# Fitting an antibody to a Panacea domain-containing protein

How can one binder suit both oily aromatic rings and water-loving carboxylates? This site, on a Panacea domain-containing protein from the Terrabacteria group, presents the two side by side.

Target sequence: MHSVLNVARYVVEHCPDLTAMKLEKLVYYCQSWALVWDGKPLFKEDFEAWANGPVCPALYKTHIHQFSISNDFLKDYQGDFDEDELETMNAVIKFYGNKNAIYLSELTHKERPWKETRGDLPLGSRSNKVIPELLMQDYYGGL

Starting antibody Fv: VH: DVQLQESGPSLVKPSQTLSLTCSVTGDSITSFLGSWIRKFPGNRLEYMGYVDFFENTAYNPSLKSRISITRDTSKNQYYLDLNSVTTEDTATYYCANKSKRYWGQGTLVTVSA VL: DIVLTQSPATLSVTPGNSVSLSCRASQSIGDNLHWYQQKSHESPRLLIKYADTLESGIPSRFRGRGRGTRFRLSINSVETEDFGMYFCQQRRSGPATFGGGTKLEIK

Folding the sequences together gives this model.
Amino acid sequence: MHSVLNVARYVVEHCPDLTAMKLEKLVYYCQSWALVWDGKPLFKEDFEAWANGPVCPALYKTHIHQFSISNDFLKDYQGDFDEDELETMNAVIKFYGNKNAIYLSELTHKERPWKETRGDLPLGSRSNKVIPELLMQDYYGGL
Amino acid sequence: DVQLQESGPSLVKPSQTLSLTCSVTGDSITSFLGSWIRKFPGNRLEYMGYVDFFENTAYNPSLKSRISITRDTSKNQYYLDLNSVTTEDTATYYCANKSKRYWGQGTLVTVSA
Amino acid sequence: DIVLTQSPATLSVTPGNSVSLSCRASQSIGDNLHWYQQKSHESPRLLIKYADTLESGIPSRFRGRGRGTRFRLSINSVETEDFGMYFCQQRRSGPATFGGGTKLEIK
Repeated sequence: MHSVLNVARYVVEHCPDLTAMKLEKLVYYCQSWALVWDGKPLFKEDFEAWANGPVCPALYKTHIHQFSISNDFLKDYQGDFDEDELETMNAVIKFYGNKNAIYLSELTHKERPWKETRGDLPLGSRSNKVIPELLMQDYYGGL
Repeated sequence: DVQLQESGPSLVKPSQTLSLTCSVTGDSITSFLGSWIRKFPGNRLEYMGYVDFFENTAYNPSLKSRISITRDTSKNQYYLDLNSVTTEDTATYYCANKSKRYWGQGTLVTVSA
Repeated sequence: DIVLTQSPATLSVTPGNSVSLSCRASQSIGDNLHWYQQKSHESPRLLIKYADTLESGIPSRFRGRGRGTRFRLSINSVETEDFGMYFCQQRRSGPATFGGGTKLEIK
């Protein structure tokens, strides 16, 4: 079991020109597809259904007040990933990594894990409700 | 109940392309990571590669120049093409999903002149 | 490539007795070791994932243990349905590789 910071570091190493918002979304999709393809999460930290899409508070604390993510961000958080985990993260980065942060935020707003966790909350309102891993696994596994 | 079934020729001549189909019933392959494995005479298993939901592929380096794995979600099928076969490619071929919970029954392909 | 060596190659057992099968990796693979059963004329079936985690629907008489380079699959009180081939697999480092198998047969 890794830390969310290990996965975030991997994303930083393999995806250029990251914003903090894009980093959060890419890490969210890494966790989601690990649940689907590998049958286990990459890390234990939770995602919450924030106004602009899923955010991991443990990761958020490391980039608060930053817009752009530098190449050395979290440089001490190298993960020791197995082949299945690397394949999952690489596939996510290849597909989602060419999308900008606004596109990814809007995509998560259309998907059940964020939408159902928000429930009937007003658009743009604050929320710290946790997105259930079972909901992520069920939704993305059923695409 | 998810089922995978391999189909294709049982005999292929050397230098030809081996082409197999994996048909999936009981679930959509949209989110599957579909893989191919083969079992040689003598019970040695070899992982060949996969194609995922996004059509990314990863292949065993020993096969990289000869192998192609593709899919068609409208037919709920995966495909294996192995080019330039030799008698050493004689094996039982299986399709499976990445978690390896679901395997096909396997199809024996003999490569012989 | 990571080589997985399974021993013994064949294991003869009377139903009701317990057995243990070995898988050794040529380098550390952590807990990334998975066990499969293949009965005659059937496809392989996943038994144990990540060294010690029982797959859903697999009887509790199957147990996995190990870490690093040494792994074991134990079957407590072998039943007649358990005879067949057993393979270990690693997915720690690409390409994924399988062991040569252990045949479990009736004594």

All structures and binding outcomes here are computed predictions, not measurements. Antibody residues are marked heavy or light and numbered sequentially along each chain; unmarked residues belong to the target. Each variant is built on and compared with the current lead, initially the starting antibody.

## 1. Heavy Ser31Leu + heavy Lys100Met

Heavy Ser31 touches Gly141 and hydrogen-bonds through its backbone to Trp37, while heavy Lys100 has no steady partner. What do two hydrophobic replacements do?

Result: The pair is predicted to be strongly damaging. No reliable binding pose emerges, and neither swap can be blamed alone.

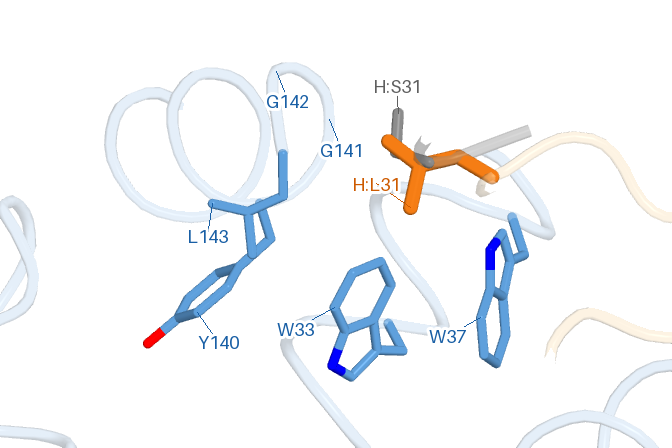
Heavy Ser31Leu near Trp37 and Gly141, with the old side chain gray, the new one orange and target residues blue. In every panel, a dashed line is a polar contact in that particular model; only those that persist from model to model count as bonds in the text.

## 2. Heavy Phe54Tyr

Heavy Phe54, in CDR-H2, nestles among Trp33, Trp37, Phe95 and Tyr96. How does an added hydroxyl fare?

Result: It comes out far behind in the prediction, with no dependable pose. The aromatic pocket may lack room or a hydrogen-bond partner for the hydroxyl.

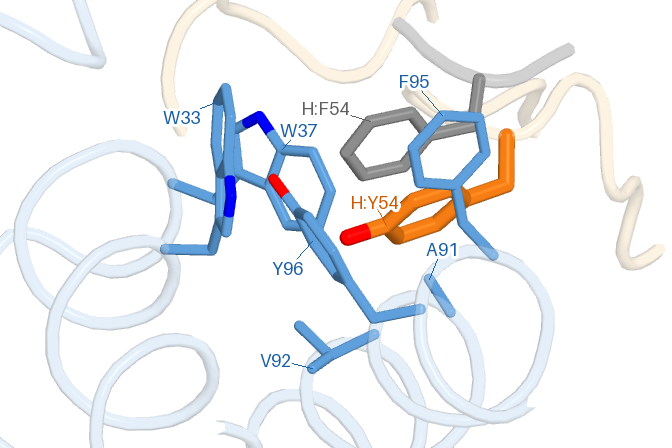
Heavy Phe54Tyr, overlaid on the earlier pose, among Trp33, Trp37, Phe95 and Tyr96.

## 3. Heavy Asp52Thr

Heavy Asp52 lies against Trp37. What happens when it loses its charge?

Result: The swap is predicted to be advantageous and joins the current lead. Threonine keeps the Trp37 contact and heavy Lys98 settles against Asp38, although heavy Asn56 loses its hydrogen bond to Lys94. A neutral, methyl-bearing side chain probably suits the indole ring better than a carboxylate does.

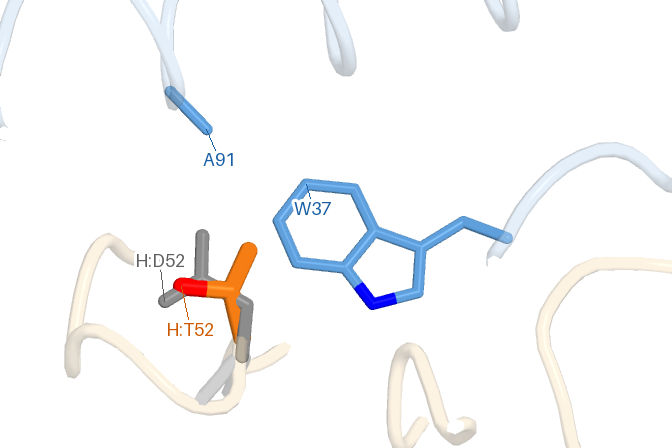
Heavy Asp52Thr beside Trp37 and Ala91.

## 4. Heavy Phe54Tyr

Heavy Phe54 still occupies the aromatic pocket. How does tyrosine fare with heavy Thr52 nearby?

Result: The prediction is again strongly damaging, without a trustworthy pose. The repeat suggests that the hydroxyl itself is the obstacle.

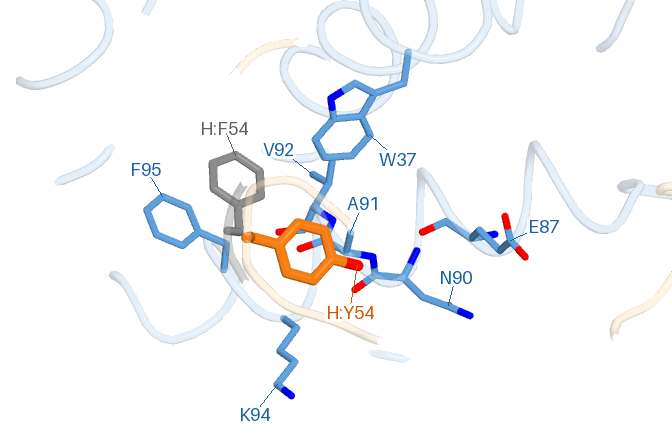
Heavy Phe54Tyr, overlaid on the earlier pose, near Trp37, Ala91 and Phe95.

## 5. Heavy Phe53Leu + heavy Asn56Phe

Heavy Phe53 grazes Trp33, Trp37 and Leu143, and heavy Asn56 rests on Ala91. What if the ring moves along CDR-H2?

Result: This variant falls far behind in the prediction. Leucine meets Trp33 and phenylalanine reaches Asn90, Ala91 and Lys94, but heavy Thr30 leaves Trp33 and heavy Lys98 sits less closely against Asp38. The loops may be displaced, though either swap could be responsible.

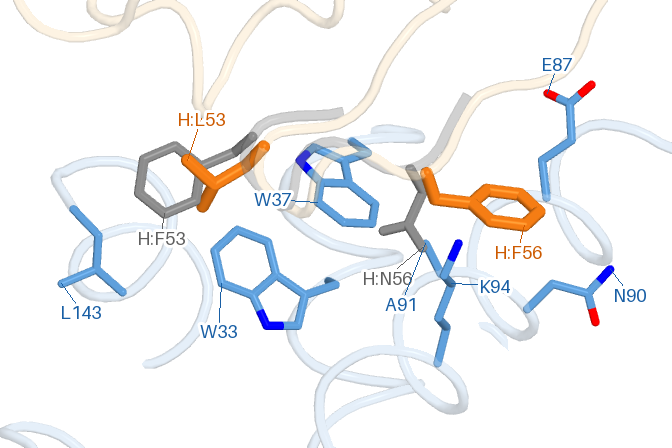
Heavy Phe53Leu + heavy Asn56Phe with Trp33, Asn90, Ala91 and Lys94.

## 6. Heavy Thr30Ile

Heavy Thr30, in CDR-H1, touches Trp33, Gly141 and Leu143, and hydrogen-bonds to Trp37 and the Leu143 backbone. Does its hydroxyl matter?

Result: Isoleucine is predicted to be tolerated but is not kept. Only the Leu143 hydrogen bond disappears, so that bond seems dispensable.

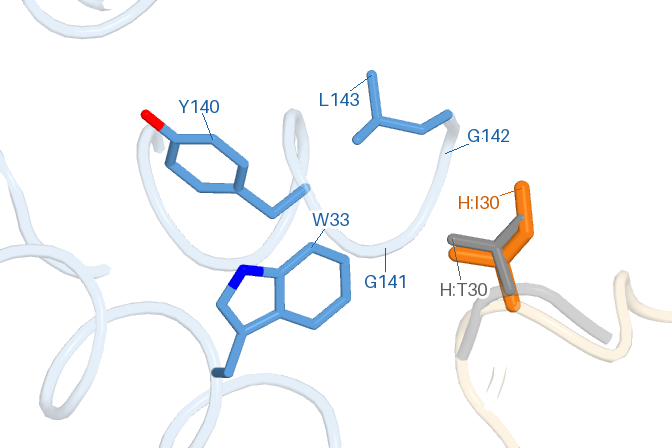
Heavy Thr30Ile beside Trp33, Gly141 and Leu143.

## 7. Heavy Tyr50Thr

Heavy Tyr50, in CDR-H2, leans on Glu87. What does a smaller residue change?

Result: The prediction is about level, and the current lead stays. Threonine still reaches Glu87, suggesting that the ring is unnecessary.

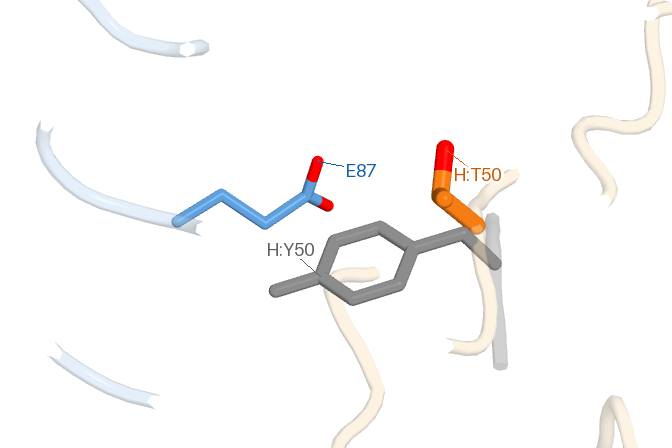
Heavy Tyr50Thr next to Glu87.

## 8. Heavy Ser99Thr + light Gly30Arg

Neither heavy Ser99 in CDR-H3 nor light Gly30 in CDR-L1 steadily contacts the target. What do an extra methyl and a positive charge bring?

Result: The pair comes out far ahead in the prediction and is carried forward. Threonine touches Asp38, arginine forms a salt bridge with Asp80, and light Arg92 gains one with Asp82, although light Asp31 also nears that like charge. Better charge matching and added packing are both plausible causes, and their shares cannot be separated.

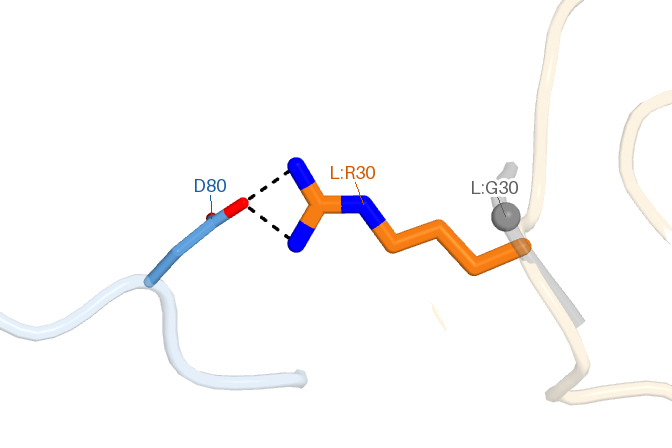
Light Gly30Arg beside Asp80.

## 9. Light Ser93Tyr + light Gly94Asn

Both CDR-L3 residues only brush Glu83. How do larger ones fare?

Result: Together they are predicted to be damaging. Asparagine now rests against Glu83, while tyrosine remains peripheral. Across the interface, heavy Thr30 loses contacts as heavy Ser31 gains others, perhaps reflecting a less favorable seating of CDR-H1.

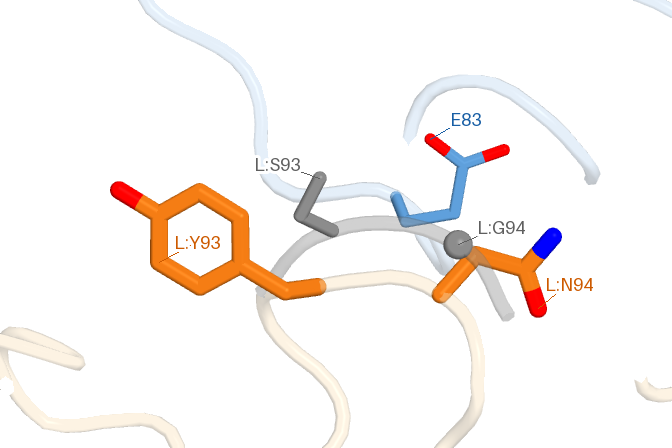
Light Ser93Tyr + light Gly94Asn near Glu83.

## 10. Light Ser93Thr

Light Ser93 skims Glu83. What does adding just a methyl do?

Result: Predicted binding is essentially unchanged, and the swap is not kept. Threonine stays at the margin. Heavy Lys98 loses its Trp37 and Asp38 contacts, possibly offset by gains such as a hydrogen bond from heavy Tyr50 to Glu87.

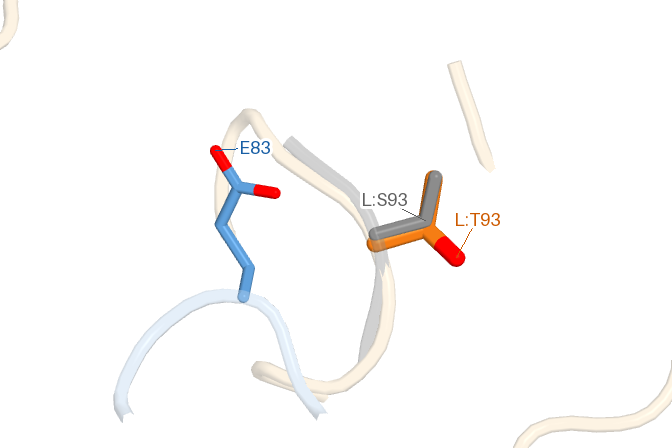
Light Ser93Thr near Glu83.

## 11. Heavy Lys98Ile

Heavy Lys98, in CDR-H3, forms salt bridges with Asp38 and Glu87, hydrogen-bonds to Thr88 and the Asp84 backbone, and lies along Trp37. What follows from a purely hydrocarbon side chain?

Result: The swap is predicted to be severely damaging. Isoleucine finds no steady contact and the pose shifts, probably because nothing replaces lysine's reach and charged tip.

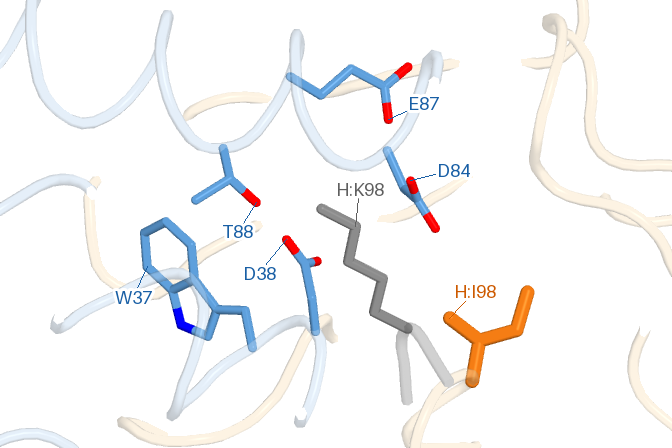
Heavy Lys98Ile among Trp37, Asp38, Asp84, Glu87 and Thr88.

## 12. Heavy Ser28Tyr

Heavy Ser28, in CDR-H1, just reaches Leu143 at the end of the target chain. What does a ring do here?

Result: The variant ties in the prediction, leaving the current lead in place. Tyrosine touches Gly142, an edge contact that apparently adds little.

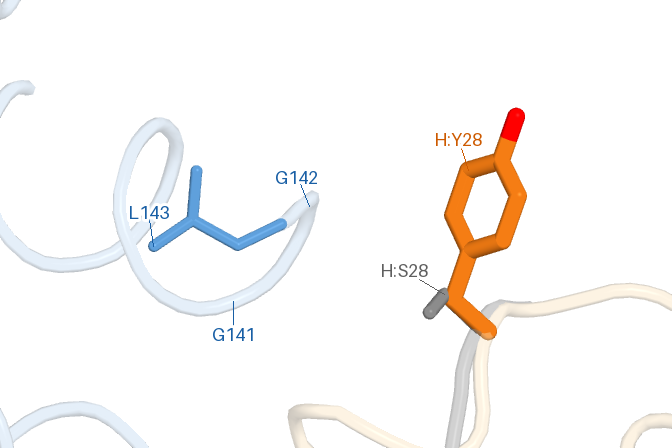
Heavy Ser28Tyr near Gly141, Gly142 and Leu143.

## 13. Heavy Ala58Gly

Heavy Ala58, in CDR-H2, has no steady target contact. Does removing its methyl matter?

Result: The variant comes out ahead in the prediction and becomes the current lead. Glycine makes no steady contact either, but heavy Leu33 regains its contact with Trp37. Extra backbone freedom may help the loops settle, though the contacts do not establish this.

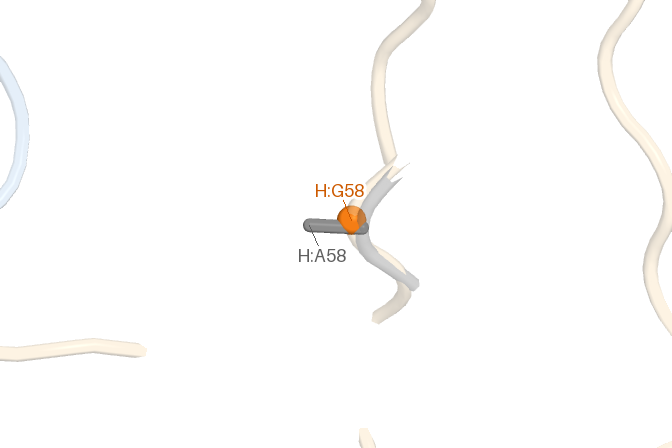
Heavy Ala58Gly, with no target residue close enough to draw.

## 14. Heavy Asn56Tyr + light Arg92Lys

Heavy Asn56 touches Ala91. Light Arg92, in CDR-L3, pairs with Asp80 and Asp82 and hydrogen-bonds to the Phe81 and Glu83 backbones. How do a ring and a different cation fare?

Result: The pair is predicted to be tolerated and is not kept. Tyrosine spans Asn90, Ala91 and Lys94. Lysine retains the Asp80 and Glu83 bonds, but Asp82 loses its salt bridges to this position and light Arg30. Gains and losses may cancel.

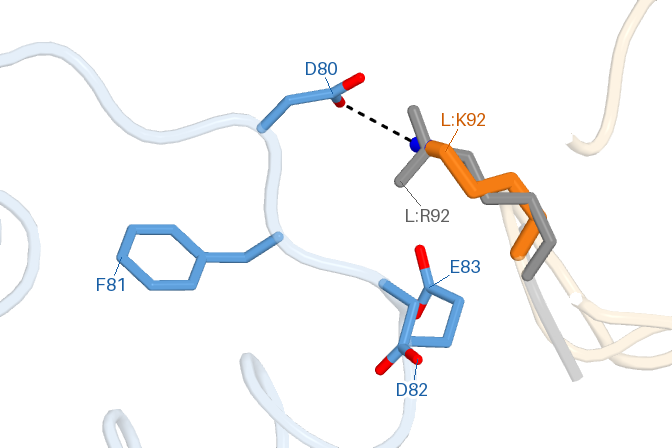
Light Arg92Lys beside Asp80, Phe81, Asp82 and Glu83.

## 15. Light Tyr50His

Light Tyr50, in CDR-L2, rests against Lys40. What does a smaller ring change?

Result: The prediction hardly moves, so tyrosine stays. Histidine only grazes Lys40, suggesting that this contact contributes little.

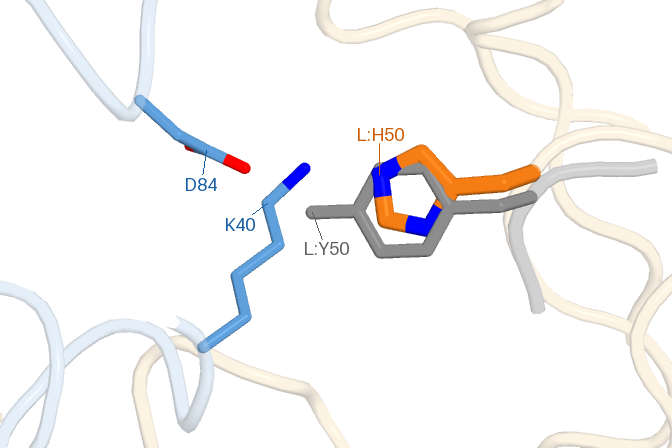
Light Tyr50His near Lys40 and Asp84.

## 16. Light Arg92Tyr

Light Arg92 forms salt bridges with Asp80 and Asp82. What happens without its charge?

Result: Tyrosine is predicted to be tolerated, and the current lead stands. It hydrogen-bonds to Asp80, touches Asp82 and preserves the backbone bond with Glu83. These contacts may compensate for the lost salt bridges, which include that of light Arg30 with Asp82.

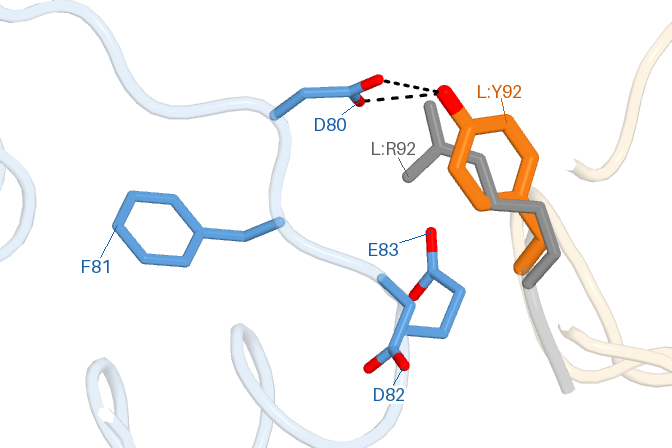
Light Arg92Tyr beside Asp80, Phe81, Asp82 and Glu83.

## 17. Heavy Phe54Thr

Heavy Phe54 contacts Trp33, Trp37, Ala91, Phe95 and Tyr96. How does a small polar residue fare there?

Result: It lands far behind in the prediction. Threonine reaches only Phe95, and neighboring contacts rearrange. As with tyrosine, the pocket seems to resist a change in size and polarity.

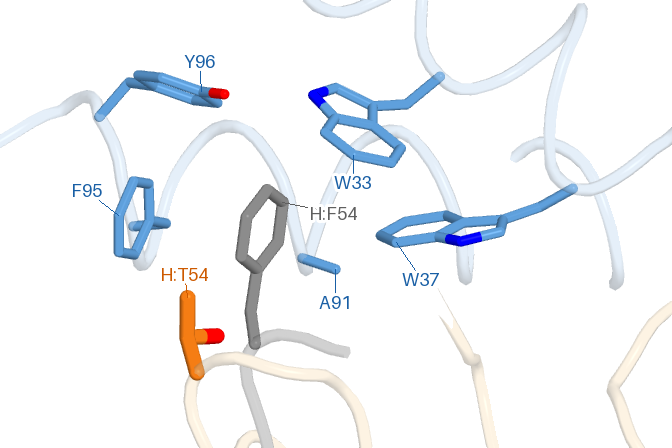
Heavy Phe54Thr among Trp33, Trp37, Ala91, Phe95 and Tyr96.

## What this target wants

The best design carries heavy Asp52Thr + heavy Ala58Gly + heavy Ser99Thr + light Gly30Arg. It comes out far ahead of the start in the prediction, with a confidently modelled interface.

Final sequence: VH: DVQLQESGPSLVKPSQTLSLTCSVTGDSITSFLGSWIRKFPGNRLEYMGYVTFFENTGYNPSLKSRISITRDTSKNQYYLDLNSVTTEDTATYYCANKTKRYWGQGTLVTVSA VL: DIVLTQSPATLSVTPGNSVSLSCRASQSIRDNLHWYQQKSHESPRLLIKYADTLESGIPSRFRGRGRGTRFRLSINSVETEDFGMYFCQQRRSGPATFGGGTKLEIK

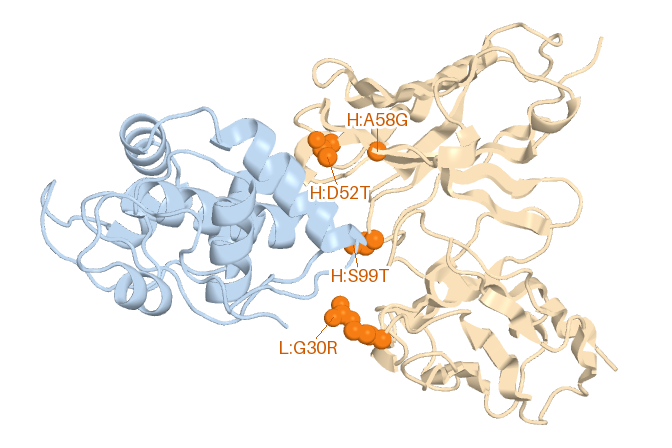
The final complex, with the target pale blue, the antibody pale orange and the changed side chains as orange spheres.

The predictions favor two anchors: phenylalanine at heavy 54 in the aromatic pocket, and lysine at heavy 98 among Asp38, Asp84, Glu87 and Thr88. Around them, they prefer neutral threonine at heavy 52 against Trp37 and glycine at heavy 58. Threonine at heavy 99 and arginine at light 30, facing Asp38 and Asp80 respectively, are favored as a pair.

Heavy 28, 30 and 50 and light 50 and 92 appear more forgiving, with every residue tried at light 92 keeping the backbone bond to Glu83. The predictions argue against adding a hydroxyl to heavy Phe54, trading its ring for a small polar group, or making heavy 98 hydrophobic. They also disfavor the paired hydrophobic swaps at heavy 31 and 100, moving the ring from heavy 53 to 56, and enlarging light 93 and 94 together.